A tryptophan, the bulkiest of the amino acids, sits on a strand near the start of our target, a type II toxin-antitoxin system RelE/ParE family toxin from the Terrabacteria group.

The target sequence: MSDNLYHWQFDETAEKKFAKLDQFAQRRIVRWLDERIEGSNNPRAWGRALEGKLGTLWRYRIGNYRVIADIQDGKFTVLVVKTSVRGEVYKRQ

The binder starts as this 115-residue nanobody: QLQLVESGGGLVQAGGSMRLSCAASRNIKHYMLGWHRQAPGKQRELVAKIIFGVPDYADSVKGRFTISRDNTKNTVYLQMNSLKVEDTAVYYCAAMSLRTRDWYWGQGTQVTVSS

Computed backbone of the complex, before any changes:
């Protein structure tokens, strides 16, 4: 049970950009990841796969924010690679 | 190889205040920082954590404890107000890398709240 639990973390680029977000955005995103992803056994219960050439990545919707993640099942890791406001360039809803 | 050293613990009367400090041996901006505590015979429990500017607290300490960080001094603090006898524990500074999930712990500092 506990051996199959996922943890979220940032890649370097996403962490640097996340640090520049205002505190409201940071709070919404961190709390959502902590409540839904951290310690879960099914990180794909939320969100959807991206389409096109990004189709190996996963997108979570958190209010007006989007979190793009690389779900690495072999490491039980949800690697956050980008955070954005809805409707950003490489992914329009 | 991050090293953490706590200070500021000791004896305090119930209702009093105390501030714990935790000095880090290197830059801490890429870490989740936190304070955990362990009373005798009990499991270690999270008291407070902070990721960038986002603090979070255990329900038992909300409104009484405040976590903060000073990245220029590589130091994290726990301000404890309105202390209760049940706050008596060894308090541990903790850091977790947000990039690797590696954990680092201090040696602990005793806080004793007397009635």
């Amino acid at each position: 049970m506990s051996d199959n639990l996922y943890h979220w973390q940032f890649d370097e680029t996403a962490e640097k950009k996340f640090a520049k977000l205002d505190q409201f955005a940071q709070r919404r995103i961190v709390r959502w990841l902590d409540e839904r992803i951290e310690g879960s056994n099914n990180p794909r219960a939320w969100g959807r796969a991206l389409e096109g050439k990004l189709g190996t990545l996963w997108r979570y919707r958190i209010g007006n924010y989007r979190v793009i993640a690389d779900i690495q099942d072999g490491k039980f890791t949800v690697l956050v690679v980008k955070t954005s406001v809805r409707g950003e360039v490489y992914k329009r809803q | 190889q991050l090293q953490l050293v706590e200070s500021g613990g000791g004896l305090v009367q119930a209702g009093g205040s105390m501030r714990l400090s935790c000095a880090a041996s290197r830059n801490i901006k890429h870490y989740m920082l936190g304070w955990h505590r362990q009373a005798p015979g009990k499991q270690r429990e999270l008291v407070a954590k902070i990721i960038f500017g986002v603090p979070d607290y255990a329900d038992s300490v909300k409104g009484r404890f405040t976590i903060s960080r000073d990245n220029t001094k590589n130091t994290v603090y726990l301000q404890m107000n309105s202390l209760k006898v049940e706050d008596t524990a060894v308090y541990y500074c903790a850091a977790m890398s947000l990039r690797t999930r590696d954990w680092y712990w201090g040696q602990g500092t005793q806080v004793t709240v007397s009635s």

Every structure and change in binding here comes from prediction, not measurement. Numbering runs sequentially along each chain rather than by an antibody scheme. Each variant edits the template, the best binder so far, and replaces it only by outperforming it. The first template has no reliably modelled position on the target.

The p.Met32Arg/p.Phe52Tyr mutant should bind far more avidly than the template, and takes its place. In CDR2, Tyr52 lies against the target's Glu15, Phe18 and Ala19 and hydrogen-bonds to Glu15, which a phenylalanine side chain cannot do. In CDR1, Arg32 finds no lasting partner. The hydroxyl is a tempting explanation, but the edits arrive together.

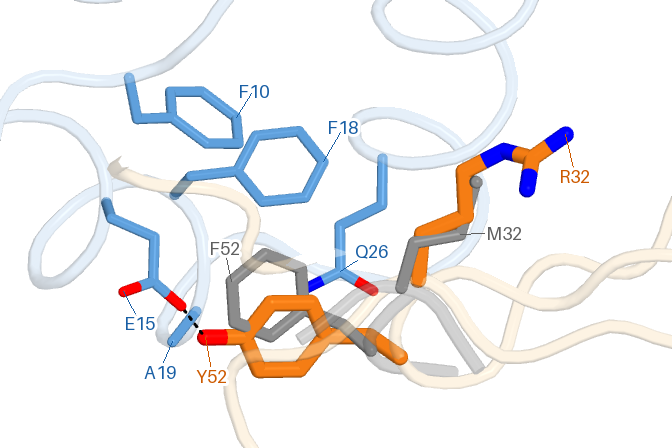
Edits p.Met32Arg/p.Phe52Tyr, old side chains gray and new ones orange, with target residues including Glu15, Phe18 and Ala19 in blue. Throughout, dashed lines are the polar contacts of just the one model drawn; some don't hold up in repeat predictions, and the text doesn't count them.

For p.Tyr52His/p.Arg101Gln, predicted binding is much weaker, with no dependable placement. The template's Arg101, in CDR3, hydrogen-bonds to target His7 and the Trp8 backbone and forms a salt bridge with Glu38. Glutamine lacks that charge, and histidine may not match Tyr52's reach.

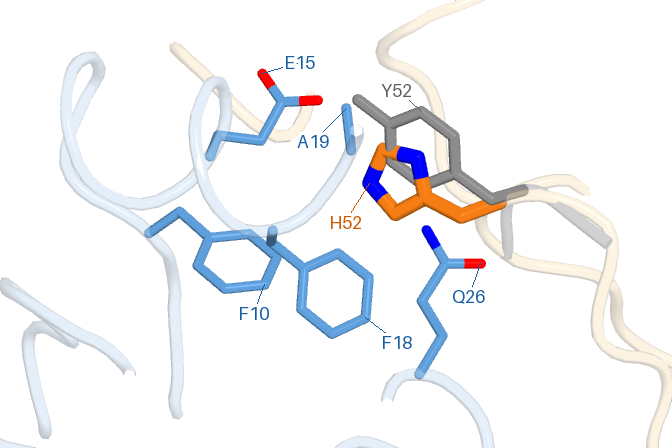
Edit p.Tyr52His, overlaid on the template's pose, with target Glu15, Phe18 and Ala19.

Variant p.Gly53Pro/p.Arg99Trp brings a large predicted affinity loss and an uncertain complex. Tryptophan cannot reproduce Arg99's salt bridge to target Glu15. The binder's Gly53 only grazes the target, but proline could strain the backbone beside Tyr52.

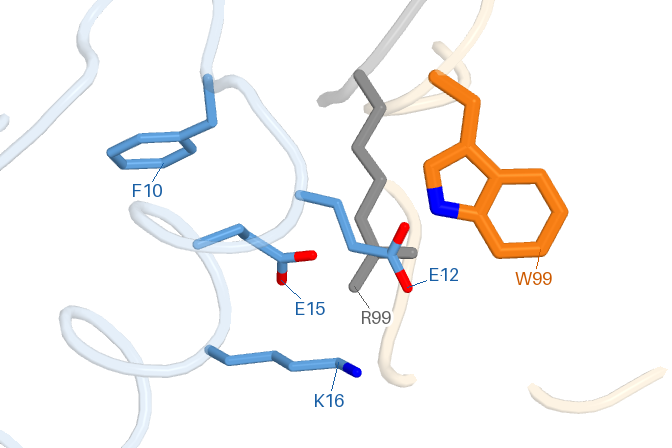
Edit p.Arg99Trp, overlaid on the template's pose, with target Glu12 and Glu15.

The p.His30Ser/p.Pro55Thr/p.Leu98Ala mutant should bind far less avidly. Locally, little is lost: Ser30 keeps the hydrogen bond to target Glu15, Ala98 keeps the backbone bond to target Phe10 and now rests against it, and Thr55 gives up only a glancing contact. But the whole binder shifts. Its Tyr52 leaves Glu15 for target Gln26 and Val30, and its Arg32 replaces its Lys49 as the partner of target Asp34. That rearrangement may be the cost.

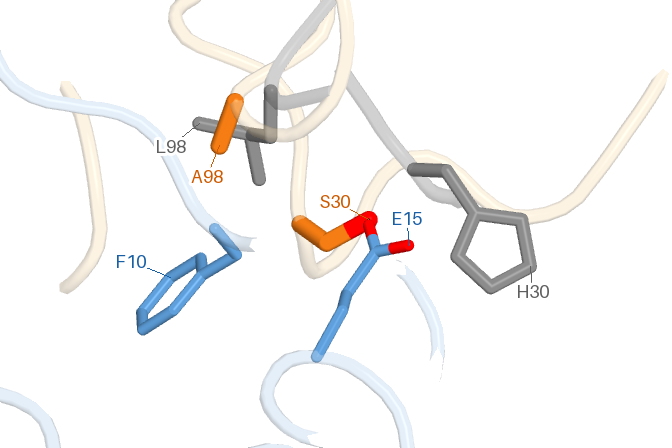
Edits p.His30Ser/p.Leu98Ala with target Phe10 and Glu15.

Modelled binding is much weaker for p.Gly53Gln/p.Val54Asp/p.Arg99Asn, which cannot be placed with confidence. Asparagine removes the charge that pairs with target Glu15. Aspartate also puts a charge where Val54 nestles against target Gln26 and Arg27, possibly a poor trade for nonpolar packing.

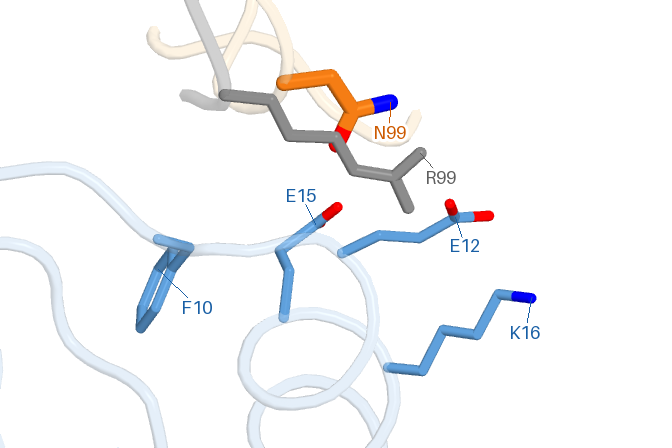
Edit p.Arg99Asn, overlaid on the template's pose, with target Glu12 and Glu15.

Variant p.His30Ser/p.Arg99Ile gives a predicted affinity gain and becomes the template. Ser30 hydrogen-bonds to target Glu15, as histidine does. Ile99 keeps the backbone bond to target Gln9 and trades the Glu15 salt bridge for packing, so that bridge is dispensable. Glutamate has a short hydrocarbon stem, which may suit isoleucine. Meanwhile, Tyr52 moves some packing from target Glu15 to Gln26, and Val54 moves from target Gln26 to Val30 and Arg31.

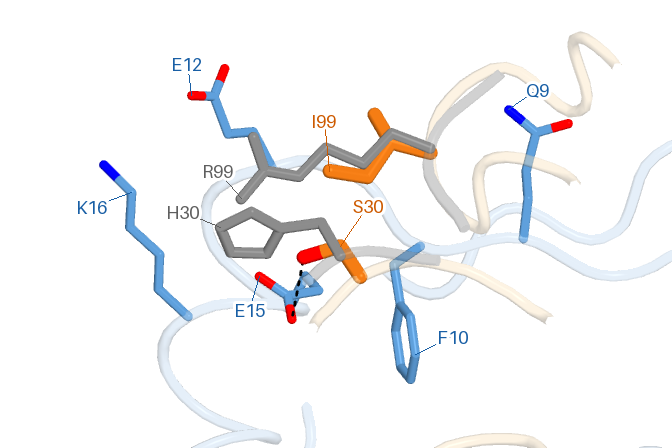
Edits p.His30Ser/p.Arg99Ile with target Gln9, Glu12 and Glu15.

The p.Ile51Leu/p.Pro55Thr/p.Leu98Ala mutant should bind more avidly, and all three edits carry forward. Where Ile51 meets only target Val30, Leu51 also reaches Trp8, extending a hydrophobic contact. Ala98 preserves the backbone bond and packing with target Phe10, and Thr55 stays peripheral. The salt bridge to target Asp34 passes from the binder's Lys49 to Arg32. Ser30, Thr55 and Ala98, an unfavorable trio earlier, now work alongside Leu51 and Ile99, so context matters.

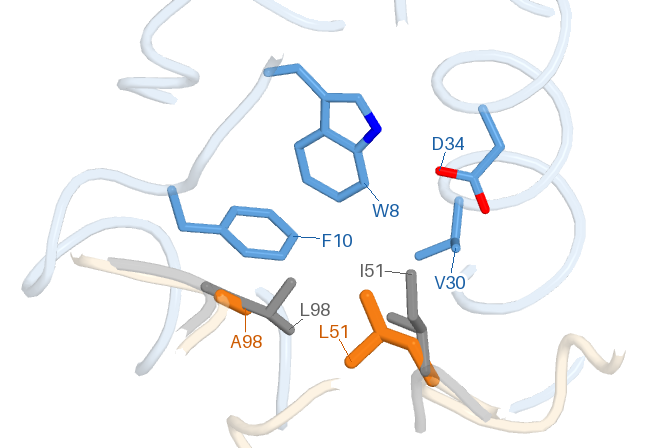
Edits p.Ile51Leu/p.Leu98Ala with target Trp8, Phe10 and Val30.

With p.Arg32Met/p.Leu51Ile/p.Ile99Arg, computed binding is far weaker. Met32 drops the salt bridge to target Asp34, Ile51 merely brushes target Trp8 and Val30, and Tyr52 loses its hydrogen bond. Arg99 regains the salt bridge to target Glu15, which evidently does not compensate.

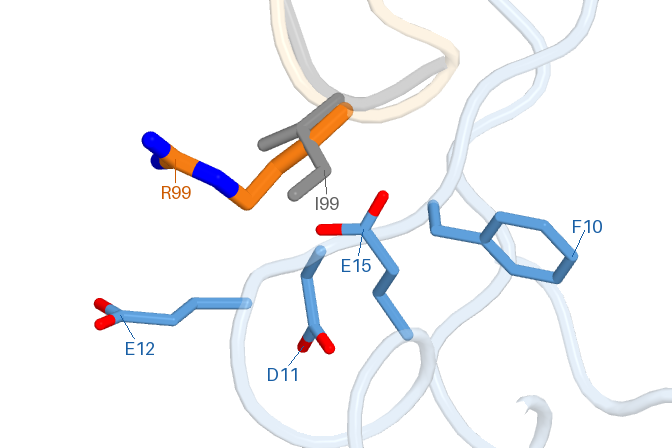
Edit p.Ile99Arg with target Asp11, Glu12 and Glu15.

Variant p.Asp56Tyr/p.Ile99Val comes out near parity in predicted affinity, so the template stays. Val99 retains isoleucine's backbone bond to target Gln9 and its packing against Glu12 and Glu15. Tyr56 replaces a negative charge near target Asp34 with a hydrogen bond and packing. That looks helpful, and the contacts do not explain why no gain follows.

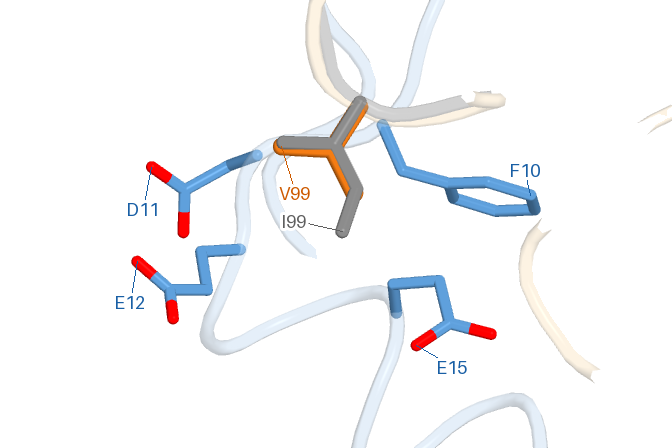
Edit p.Ile99Val with target Glu12 and Glu15.

The p.Lys29Ile/p.Leu51Ile/p.Ile99Thr mutant should bind much less avidly. Lys29 has little contact to lose, but Ile51 lets go of target Trp8 and scarcely reaches Val30. Thr99 keeps isoleucine's contacts and adds target Phe10, though with a more polar side chain. Ser30 gains a hydrogen bond to target Glu15, while Val54 and Ala98 stop packing against target Arg31 and Phe10, respectively. Poorer nonpolar contact is a plausible cause.

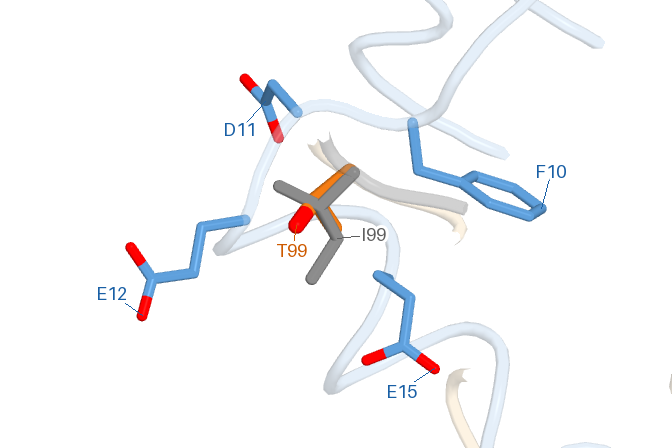
Edit p.Ile99Thr with target Phe10, Glu12 and Glu15.

Binding by p.Arg32Ile/p.Ile99Phe is expected to be far weaker, and no trustworthy arrangement emerges. Ile32 cannot form a salt bridge with target Asp34, and Phe99 may be too bulky beside target Glu12 and Glu15.

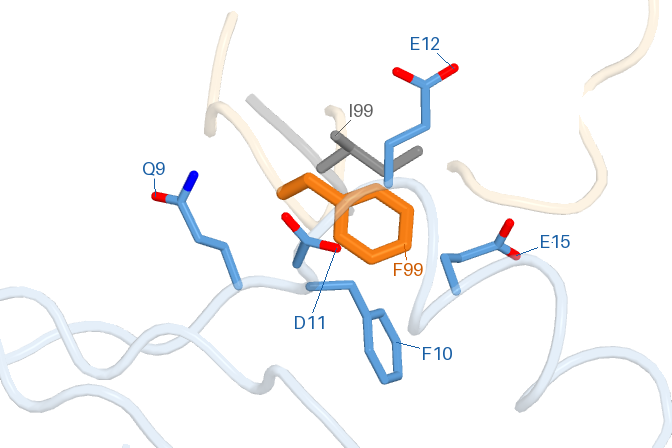
Edit p.Ile99Phe, overlaid on the template's pose, with target Glu12 and Glu15.

Variant p.Tyr52Ser/p.Gly53Arg/p.Arg101Phe shows a steep predicted affinity loss, its position unresolved. Serine lacks the ring that covers target Phe18, Ala19, Gln26 and Val30, while phenylalanine cannot supply Arg101's polar links to target His7 and Glu38. Arg53 might also be repelled by target Arg27.

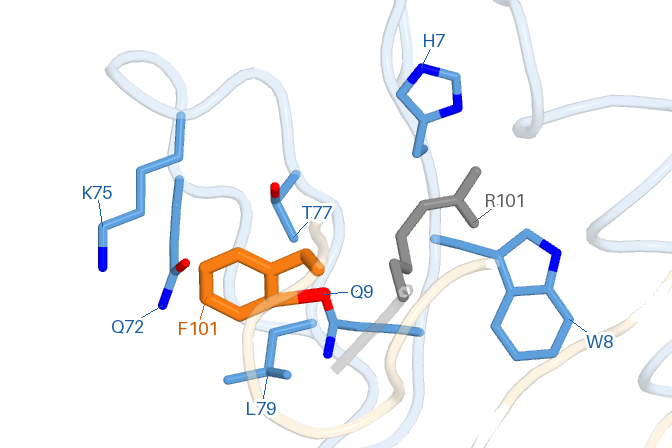
Edit p.Arg101Phe with target His7, Trp8 and Gln9.

The p.Arg32Gly/p.Leu51Val mutant should bind far less avidly, and has no convincing fit. Glycine removes the side chain that pairs with target Asp34, and valine may be too short to span target Trp8 and Val30.

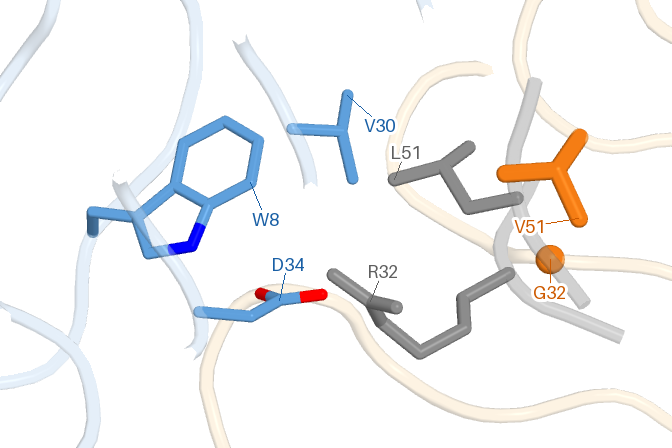
Edits p.Arg32Gly/p.Leu51Val with target Trp8, Val30 and Asp34.

For p.Ser30Arg/p.Arg32Asn/p.Tyr52Leu, predicted binding is much weaker and the geometry doubtful. Asn32 has no charge for target Asp34, and Leu52 has no hydroxyl for target Glu15. Arg30 could in principle pair with that glutamate, which Ser30 touches, but it does not rescue the combination.

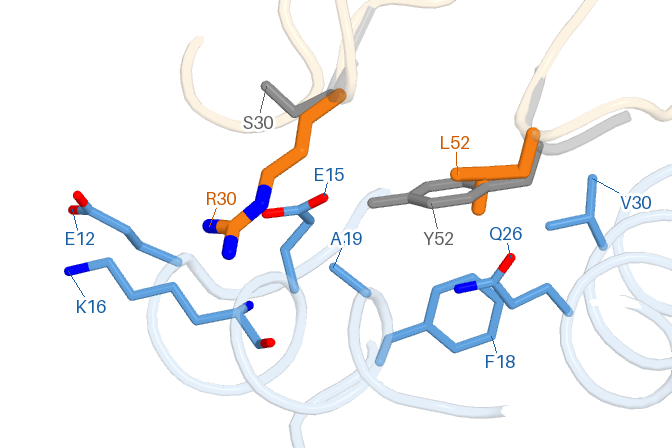
Edits p.Ser30Arg/p.Tyr52Leu, overlaid on the template's pose, with target Glu15, Phe18 and Ala19.

Variant p.Ser30Gly/p.Arg32Ala leads to a large predicted affinity loss. Here the modelled complex shows what goes missing: Gly30 only skims target Glu15, and Ala32 loses the salt bridge to target Asp34 without finding another partner. Either loss could contribute.

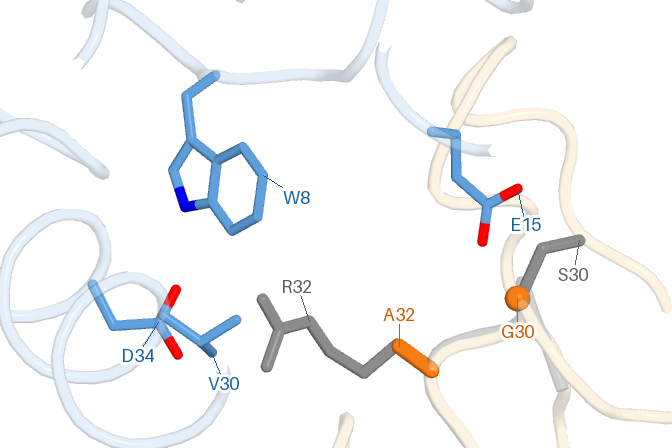
Edits p.Ser30Gly/p.Arg32Ala with target Glu15 and Asp34.

The p.Lys29Phe/p.Arg32Asn/p.Arg101His mutant should bind much less avidly, with no reliable orientation. Lys29 hardly meets the target, so the likelier cause is removing the arginines that pair with target Asp34 and Glu38. Histidine, shorter and mostly neutral, is a poor stand-in for arginine.

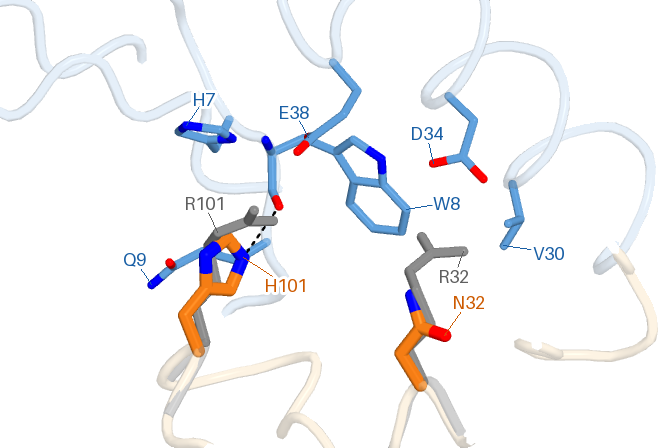
Edits p.Arg32Asn/p.Arg101His with target His7, Asp34 and Glu38.

Computed binding is far weaker for p.Leu51Val/p.Tyr52Phe/p.Thr100Ile, whose placement is also uncertain. Phe52 keeps the ring but lacks the hydroxyl for target Glu15, and Val51 shortens the reach toward target Trp8. Thr100 only brushes target Gln9 in the template, though its replacement cannot be ruled out as a cause.

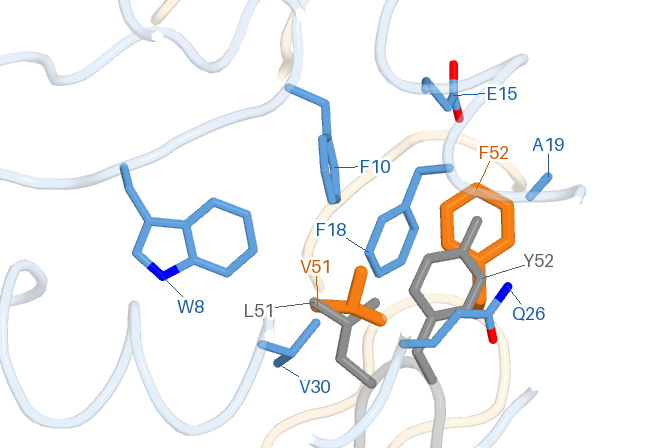
Edits p.Leu51Val/p.Tyr52Phe with target Trp8, Glu15 and Val30.

The best design overall is therefore p.His30Ser/p.Met32Arg/p.Ile51Leu/p.Phe52Tyr/p.Pro55Thr/p.Leu98Ala/p.Arg99Ile. It has a confidently modelled interface and is predicted to bind far better than the starting nanobody.

Its sequence: QLQLVESGGGLVQAGGSMRLSCAASRNIKSYRLGWHRQAPGKQRELVAKILYGVTDYADSVKGRFTISRDNTKNTVYLQMNSLKVEDTAVYYCAAMSAITRDWYWGQGTQVTVSS

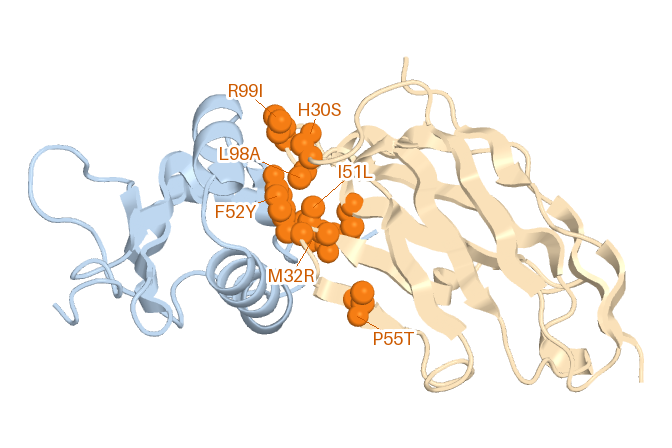
The final complex, target pale blue and binder pale orange, with side chains that differ from the start as orange spheres.

Against this target, the predictions favor nonpolar packing supported by well-placed polar links. In CDR2, that means leucine at 51 against target Trp8 and Val30, tyrosine at 52 to cover the helical surface and hydrogen-bond to target Glu15, and valine at 54 against target Arg27, Val30 and Arg31. In CDR3, the backbone at 98 and 99 bonds to the target strand at Phe10 and Gln9. Alanine suffices at 98 in the final setting, and 99 suits a compact hydrophobic residue, isoleucine or probably valine. Arginines at 32 and 101 pair with target Asp34 and Glu38, while serine at 30 rests against target Glu15.

The predictions disfavor variants that remove either arginine, replace Tyr52, swap Leu51 for isoleucine or valine, or put an aromatic or polar residue at 99. Since every variant combines edits, these are patterns across designs rather than isolated effects.